The target is a TfoX N-terminal domain-containing protein from Hyphomicrobiales.

Target sequence: MAVSSEYKAFVLEALDPLGDIRIRNMFGGAGVYYRDLMFGLIASETLHFKADDINKGAFEDEGMTQFLYEAPPKDGKEGRKISMSYWEIPGRLYDEPEELIEWAKAAIEAATRNKKTKPKRKKTSKKKLAGRKK

Starting minibinder: DEEIEEFLKEFFPVKAGPSKEDILYLLENAELFALIFVKNEEIKKIVKEMVKEIKKVDSLEEIRKIIKRAIEKIKKVDPNVATELLEYLN

Folding the sequences together gives this model.
């Protein structure tokens, strides 16, 4: 069952000062987007924000948790725990609207950095196009 | 089947459609959600393989075929999950 319309409306209202927020259901959860950039995730009626090494310390200081995926066992080892890079936000932020928006902006920045570091595996196809002048 | 094909045609417009990078971004996010929320391991595998296959091609036509095949496989396992993926891509 997808995230409730009531909870989505609650999140949209809380994030309204950012503008251009959209929530899309997916596989029983929902992604929270700023324009075309996903920076948030809703699971079990709980909002999570994207974090990387720059902003995750704030979540850790608040004792928040992140999604960890446990990969199936390989090489005879217990499944690896893989960080999903989305952290539950502190509930207190819903009483601190301006701070919530600053955390959301930090999450948007983390998502932007993550998208910019995506490998450019099309290097070989691009070289032939560049028509090196010659 | 016909519903999937018709939807994918509109998602991949001939002229002003999304780039491979845009499609891959959406589908990598969908893969993340499958890992978190989908309990059926067969469906997780189908989504993972779909993303892996798309990374290997540059043609939007080939990408459309890969997506269609993945959705058809998912539909045979759990039609509701297939519908959710189609709606997500809309």
């Amino acid at each position: 069952m997808a995230v409730s319309s009531e909870y989505k409306a609650f999140v949209l209202e809380a994030l309204d000062p950012l503008g251009d927020i959209r929530i899309r259901n997916m596989f029983g959860g929902a992604g929270v987007y700023y324009r075309d950039l996903m920076f948030g995730l809703i699971a079990s009626e709980t909002l999570h924000f994207k974090a990387d090494d720059i902003n995750k310390g704030a979540f850790e200081d608040e004792g928040m948790t992140q999604f960890l995926y446990e990969a199936p066992p390989k090489d005879g080892k217990e499944g690896r725990k893989i960080s999903m890079s989305y952290w539950e936000i502190p509930g207190r932020l819903y009483d601190e609207p301006e701070e919530l928006i600053e955390w959301a902006k930090a999450a948007i920045e983390a998502a932007t950095r993550n998208k910019k570091t995506k490998p450019k595996r099309k290097k070989t196809s691009k070289k032939k196009l560049a028509g090196r002048k010659k | 089947d016909e519903e999937i094909e018709e939807f994918l045609k509109e998602f991949f417009p001939v002229k002003a459609g999304p780039s491979k990078e845009d499609i891959l971004y959406l589908l990598e996010n969908a893969e993340l959600f499958a890992l978190i929320f989908v309990k059926n391991e067969e469906i997780k595998k189908i989504v993972k393989e779909m993303v892996k296959e798309i990374k290997k091609v540059d043609s939007l036509e080939e990408i459309r075929k890969i997506i269609k095949r993945a959705i058809e496989k998912i539909k045979k396992v759990d039609p509701n999950v297939a519908t959710e993926l189609l709606e997500y891509l809309n």

Every verdict on binding here is a prediction from a modeled interface, with structures and outcomes computed rather than measured.

## Step 1: E21Q

The starting design is our first reference, the best design so far, on which each change is made. Binder Glu21, in helix 2, has no lasting contact with the target. With E21Q, the complex is predicted to form about as readily. Glutamine finds no partner either, and the reference stays.

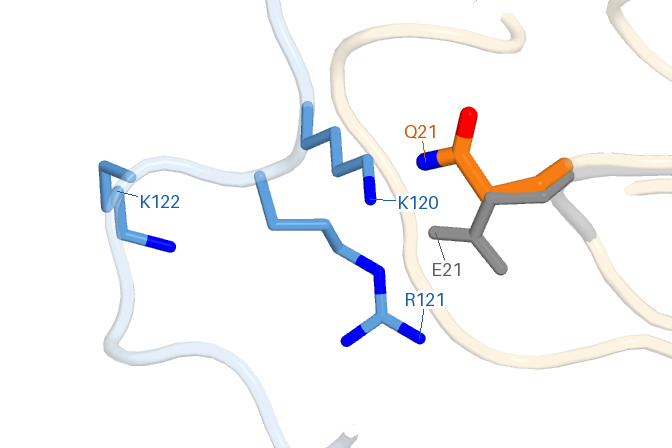
E21Q, with the old side chain in gray, the new one in orange, and target Lys120, Arg121 and Lys122 in blue. Here and below, any dashes link polar atoms that lie close in one sampled model; the text follows the consensus of the predictions, so the two can differ.

## Step 2: K44G

Binder Lys44, in helix 3, just grazes target Tyr69. In silico, K44G should lower affinity, so it is dropped. Glycine gives up that light contact, and its flexibility may also loosen the helix.

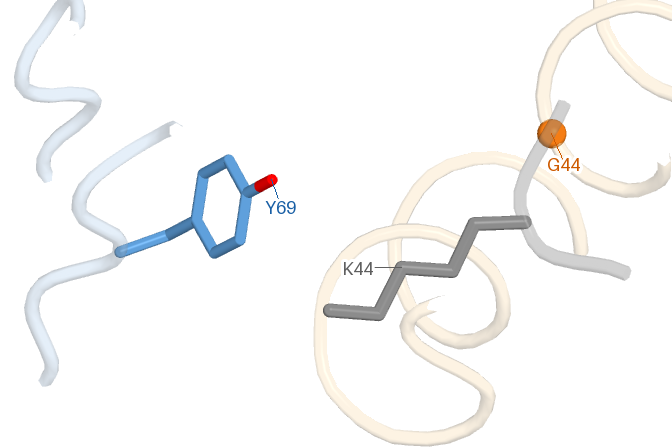
K44G, with target Tyr69.

## Step 3: E84Y

Binder Glu84, in helix 5, brushes target Phe27 and Gly28. The predicted effect of E84Y is unfavorable for binding, and glutamate stays. The tyrosine rests against Phe27 and binder Leu35 picks up target Ile82, but binder Leu85 loses its hold on Phe27. The bulky ring may be displacing a useful neighbor.

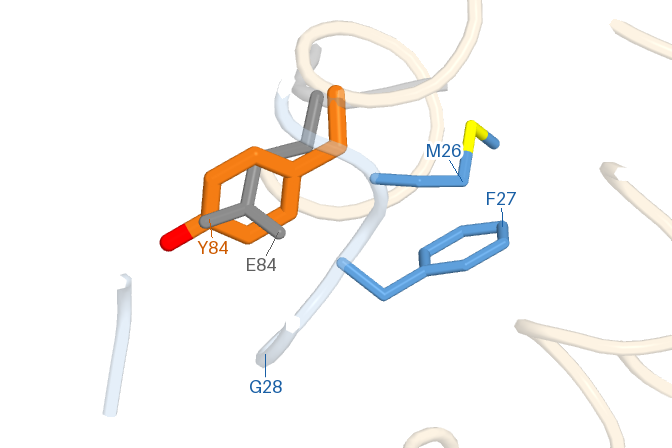
E84Y, with target Met26, Phe27 and Gly28.

## Step 4: A34F

Binder Ala34, in helix 2, sits against target Phe27. The A34F variant's modeled binding underperforms the reference. Phenylalanine reaches both Met26 and Phe27 of the target, but the binder shifts, gaining contacts with target Arg22 and Arg24 while its own Leu85 leaves Phe27. A small side chain probably lets the helix seat better, and alanine is kept.

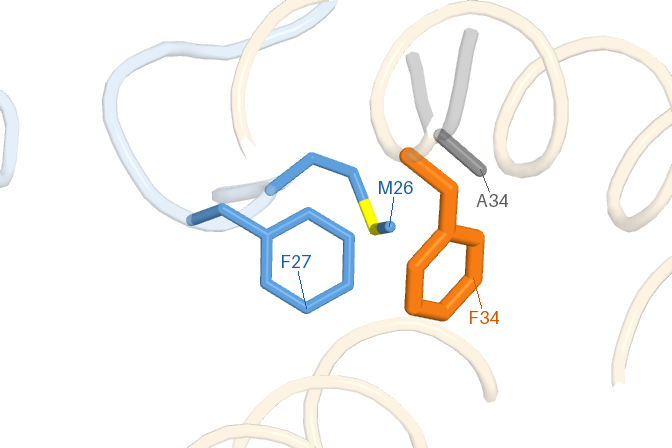
A34F, with target Met26 and Phe27.

## Step 5: E21V

This step returns to binder Glu21, which has no steady partner. If the binder undergoes E21V, the complex is expected to form about as readily. Valine also stays clear of the target, suggesting that neither charge nor polarity matters much here. The reference is unchanged.

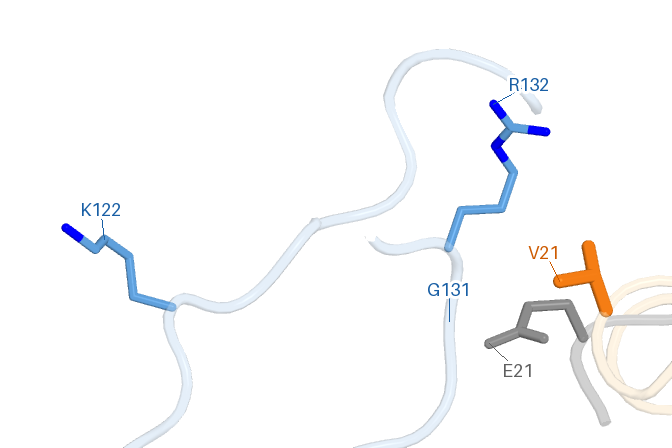
E21V, with target Lys122, Gly131 and Arg132.

## Step 6: Y25L

Binder Tyr25, in helix 2, lies against target Leu37 and Lys115 and hydrogen-bonds to the backbone of target Met38. In silico, Y25L should reduce affinity, so tyrosine stays. Leucine keeps none of these contacts, probably because it has neither the ring's reach nor a hydroxyl to bond with.

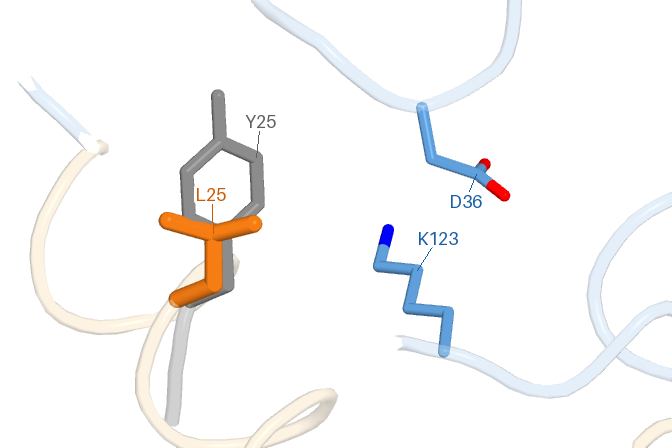
Y25L, with the old binder laid onto the new pose and target Asp36 and Lys123 drawn.

## Step 7: E84N

Binder Glu84, lightly touching target Phe27 and Gly28, now becomes a shorter, uncharged amide. The computed effect of E84N is neutral, and it is not carried forward. Asparagine hydrogen-bonds to the backbone of Phe27, a contact apparently worth about as much as glutamate's.

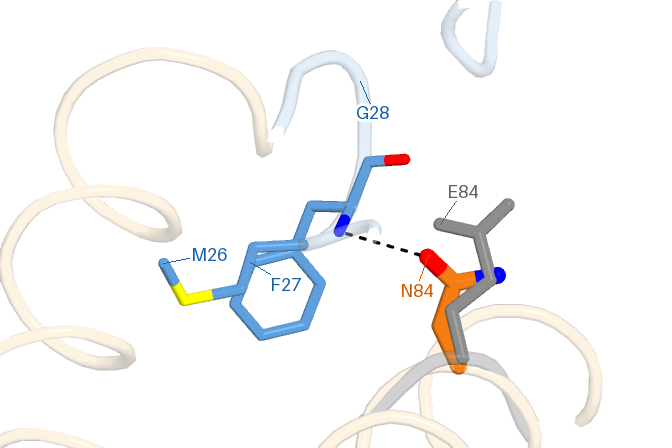
E84N, with target Met26, Phe27 and Gly28.

## Step 8: A30E

Binder Ala30, in helix 2, nestles against target Met26. The A30E variant's predicted binding falls far below the reference, and the change is discarded. The model cannot place this binder reliably, so there are no new contacts to read. A longer, charged side chain likely has no room against the methionine, and burying it would mean stripping away its water.

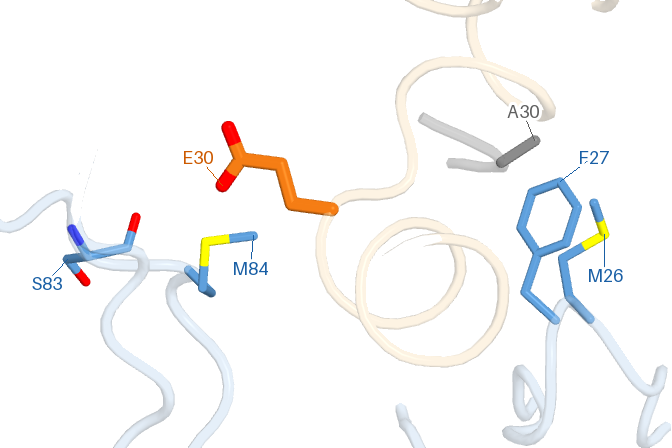
A30E, laid onto the earlier design's pose, with target Met26, Phe27, Ser83 and Met84.

## Step 9: L35K

Binder Leu35, in helix 2, leans on target Tyr69. With L35K, the complex is predicted to form about as readily, and the reference holds. Lysine still meets Tyr69, plausibly through the hydrocarbon part of its side chain. The pose also shifts, and the backbone of binder Asn90 gains a hydrogen bond to target Arg22.

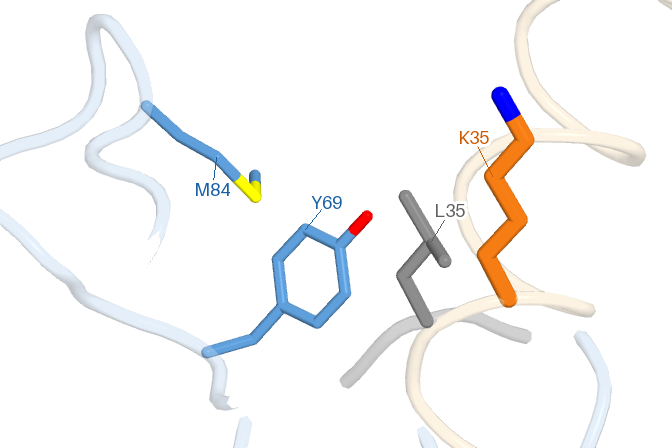
L35K, with target Tyr69 and Met84.

## Step 10: L35F

The same binder leucine beside target Tyr69 now becomes aromatic. In silico, L35F should leave affinity about where it is. Phenylalanine touches target Tyr69, Ile82 and Met84, and its backbone hydrogen-bonds to Tyr69. Binder Ile36 also reaches Tyr69, and binder Asn29 bonds to target Tyr33. These contacts do not explain why the result is flat. Leucine stays.

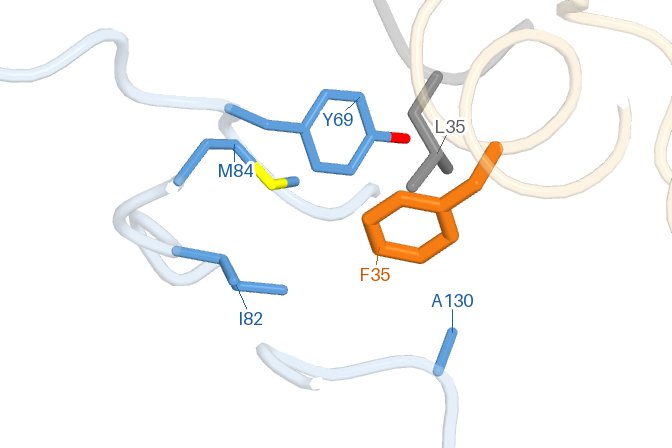
L35F, with target Tyr69, Ile82, Met84 and Ala130.

## Step 11: D58G

Binder Asp58 sits in a loop without a regular target contact. The predicted effect of D58G is neutral, so the reference stands. Glycine makes no contact either, although binder Leu26 now touches target Arg24. A loop probably accommodates glycine more easily than a helix does.

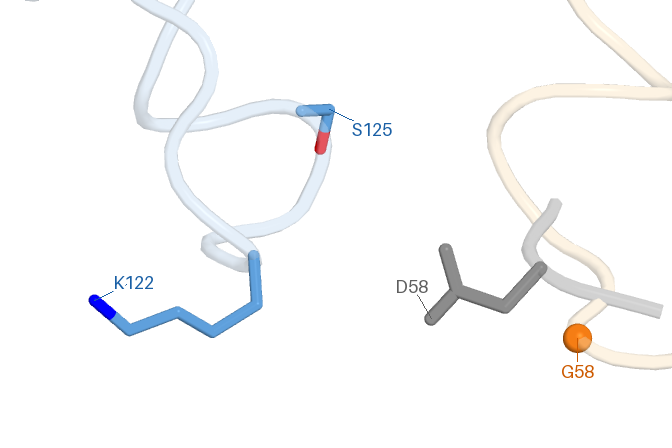
D58G, with target Lys122 and Ser125.

## Step 12: K48M

Binder Lys48, in helix 3, has no lasting contact with the target. The K48M variant's modeled binding outperforms the reference, and it becomes the new reference. Methionine settles against target Tyr69, and binder Phe37 gains target Leu41.

Some contacts go: binder Tyr25 leaves target Leu37, binder Leu85 leaves target Phe27, and binder Tyr88 loses its hydrogen bond to target Tyr33. A flexible, nonpolar side chain suits an aromatic ring like Tyr69, which may outweigh those losses.

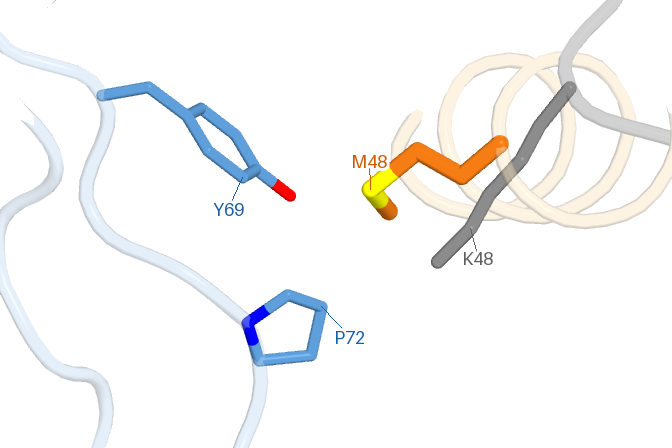
K48M, with target Tyr69 and Pro72.

## Step 13: F33W

Binder Phe33, in helix 2, is surrounded by target Met26, Phe27, Ala30, Gly31, Met38 and Leu41. If the binder undergoes F33W, the complex is predicted to form far less readily, so the change is dropped.

Tryptophan reaches target Gly29 and Ile42, but the pose moves, separating binder Leu32 from target Tyr86 and binder Tyr88 from target Arg24. The double ring seems too large for this pocket and may pry the surfaces apart elsewhere.

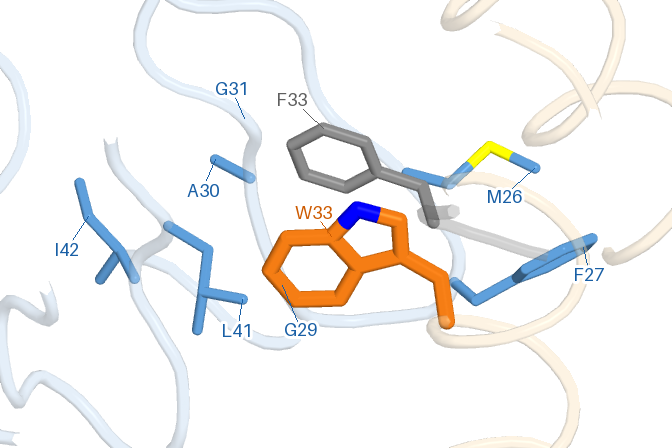
F33W, with target Met26, Phe27, Gly29, Ala30, Gly31, Leu41 and Ile42.

## Step 14: I36R

Binder Ile36, in helix 2, presses against target Phe67 and Met84. In silico, I36R should lower affinity sharply, and isoleucine stays. No trustworthy binding arrangement emerges. As with A30E, the likely trouble is a long, charged side chain forced onto a greasy surface.

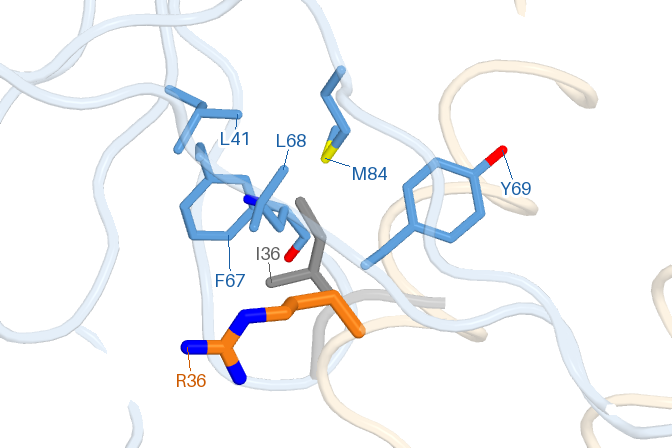
I36R, laid onto the earlier design's pose, with target Leu41, Phe67, Leu68, Tyr69 and Met84.

## Step 15: E84A

In the current reference, binder Glu84 rests on target Phe27 and hydrogen-bonds to its backbone. The computed effect of E84A is neutral, leaving the reference as it is. Alanine still touches Phe27 without the hydrogen bond, which suggests that the bond contributes little.

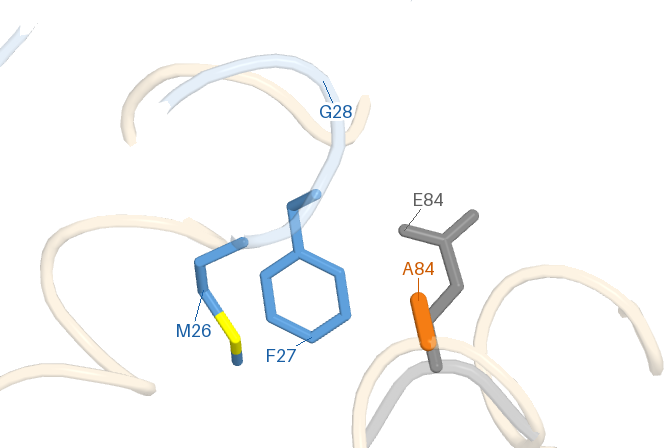
E84A, with target Met26, Phe27 and Gly28.

## Step 16: E84D

Binder Glu84, with the same contacts to target Phe27, is now shortened by one carbon. The E84D variant's predicted binding underperforms the reference, and glutamate is kept. Aspartate touches Phe27 but loses the hydrogen bond. Alanine loses it too at no apparent cost, so the problem may instead be a negative charge held close to the ring, with less freedom than glutamate has to reposition it.

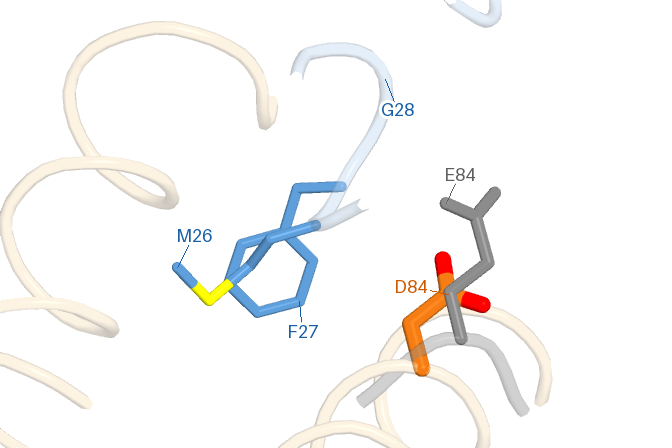
E84D, with target Met26, Phe27 and Gly28.

## Step 17: F33M

This step revisits binder Phe33, in the pocket lined by target Met26, Phe27, Ala30, Gly31, Met38 and Leu41. With F33M, the complex is expected to form more readily, and the change joins K48M in the reference.

Methionine keeps most of those partners, trading Gly31 for Gly29. Binder Tyr25 regains target Leu37, while binder Phe37 lets go of target Leu41. A slim, bendable side chain probably follows the pocket's shape better than the rigid rings of phenylalanine or tryptophan.

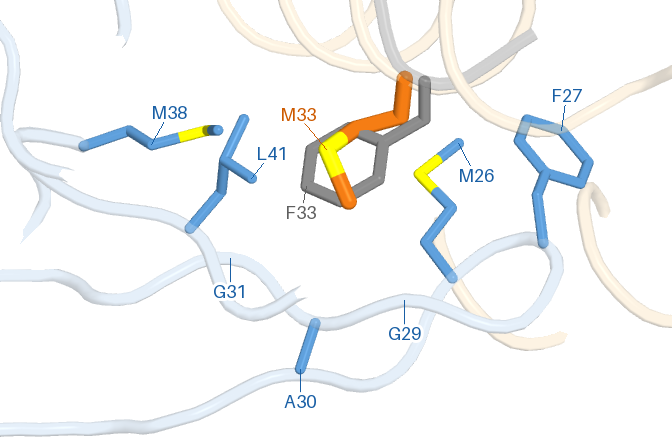
F33M, with target Met26, Phe27, Gly29, Ala30, Gly31, Met38 and Leu41.

## Step 18: D22E

Binder Asp22, in helix 2, has no steady partner on the target. In silico, D22E should make little difference to affinity, and it is not kept. Glutamate finds no partner either, which may be why, although the pose shifts and binder Ala30 slips off target Met26.

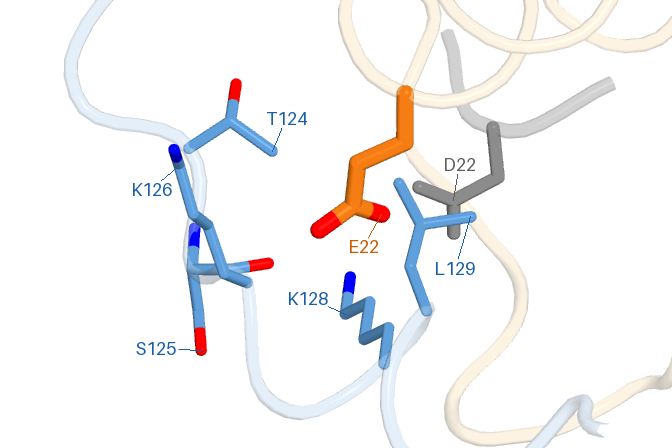
D22E, with target Thr124, Ser125, Lys126, Lys128 and Leu129.

## What this target wants

The best design is K48M/F33M, with a confidently modeled interface and far better predicted binding than the start.

Final sequence: DEEIEEFLKEFFPVKAGPSKEDILYLLENAELMALIFVKNEEIKKIVMEMVKEIKKVDSLEEIRKIIKRAIEKIKKVDPNVATELLEYLN

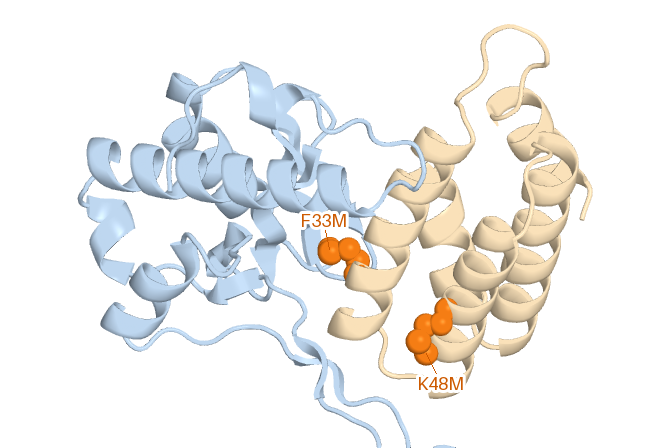
The final complex, with the target in pale blue, the binder in pale orange, and the K48M/F33M side chains as orange spheres.

The predictions favor a closely fitting, mostly nonpolar face on binder helix 2. At position 33, in the pocket around target Met26, Phe27, Met38 and Leu41, they prefer flexible methionine to an aromatic ring. Beside it, they favor small alanines at 30 and 34, and hydrophobic Ile36 against target Phe67 and Met84. Binder Tyr25 supplies both a ring and a hydrogen bond. Binder Leu32, Phe37, Val38, Val81 and Tyr88 also line the interface, though no step tests them.

On helix 3, the predictions favor methionine over lysine at 48, although its contact with target Tyr69 is not a steady feature of the final model, where binder Leu35 and Lys44 meet that ring. Binder positions 21, 22, 35 and 58 tolerate the changes tried, and 84 accepts glutamate, asparagine or alanine.

The changes to avoid most, by these predictions, are long, charged side chains at binder positions 30 and 36 and tryptophan at 33. Phenylalanine at 34, leucine at 25, glycine at 44, and tyrosine or aspartate at 84 are also disfavored. On this target, a close fit appears to matter more than added bulk.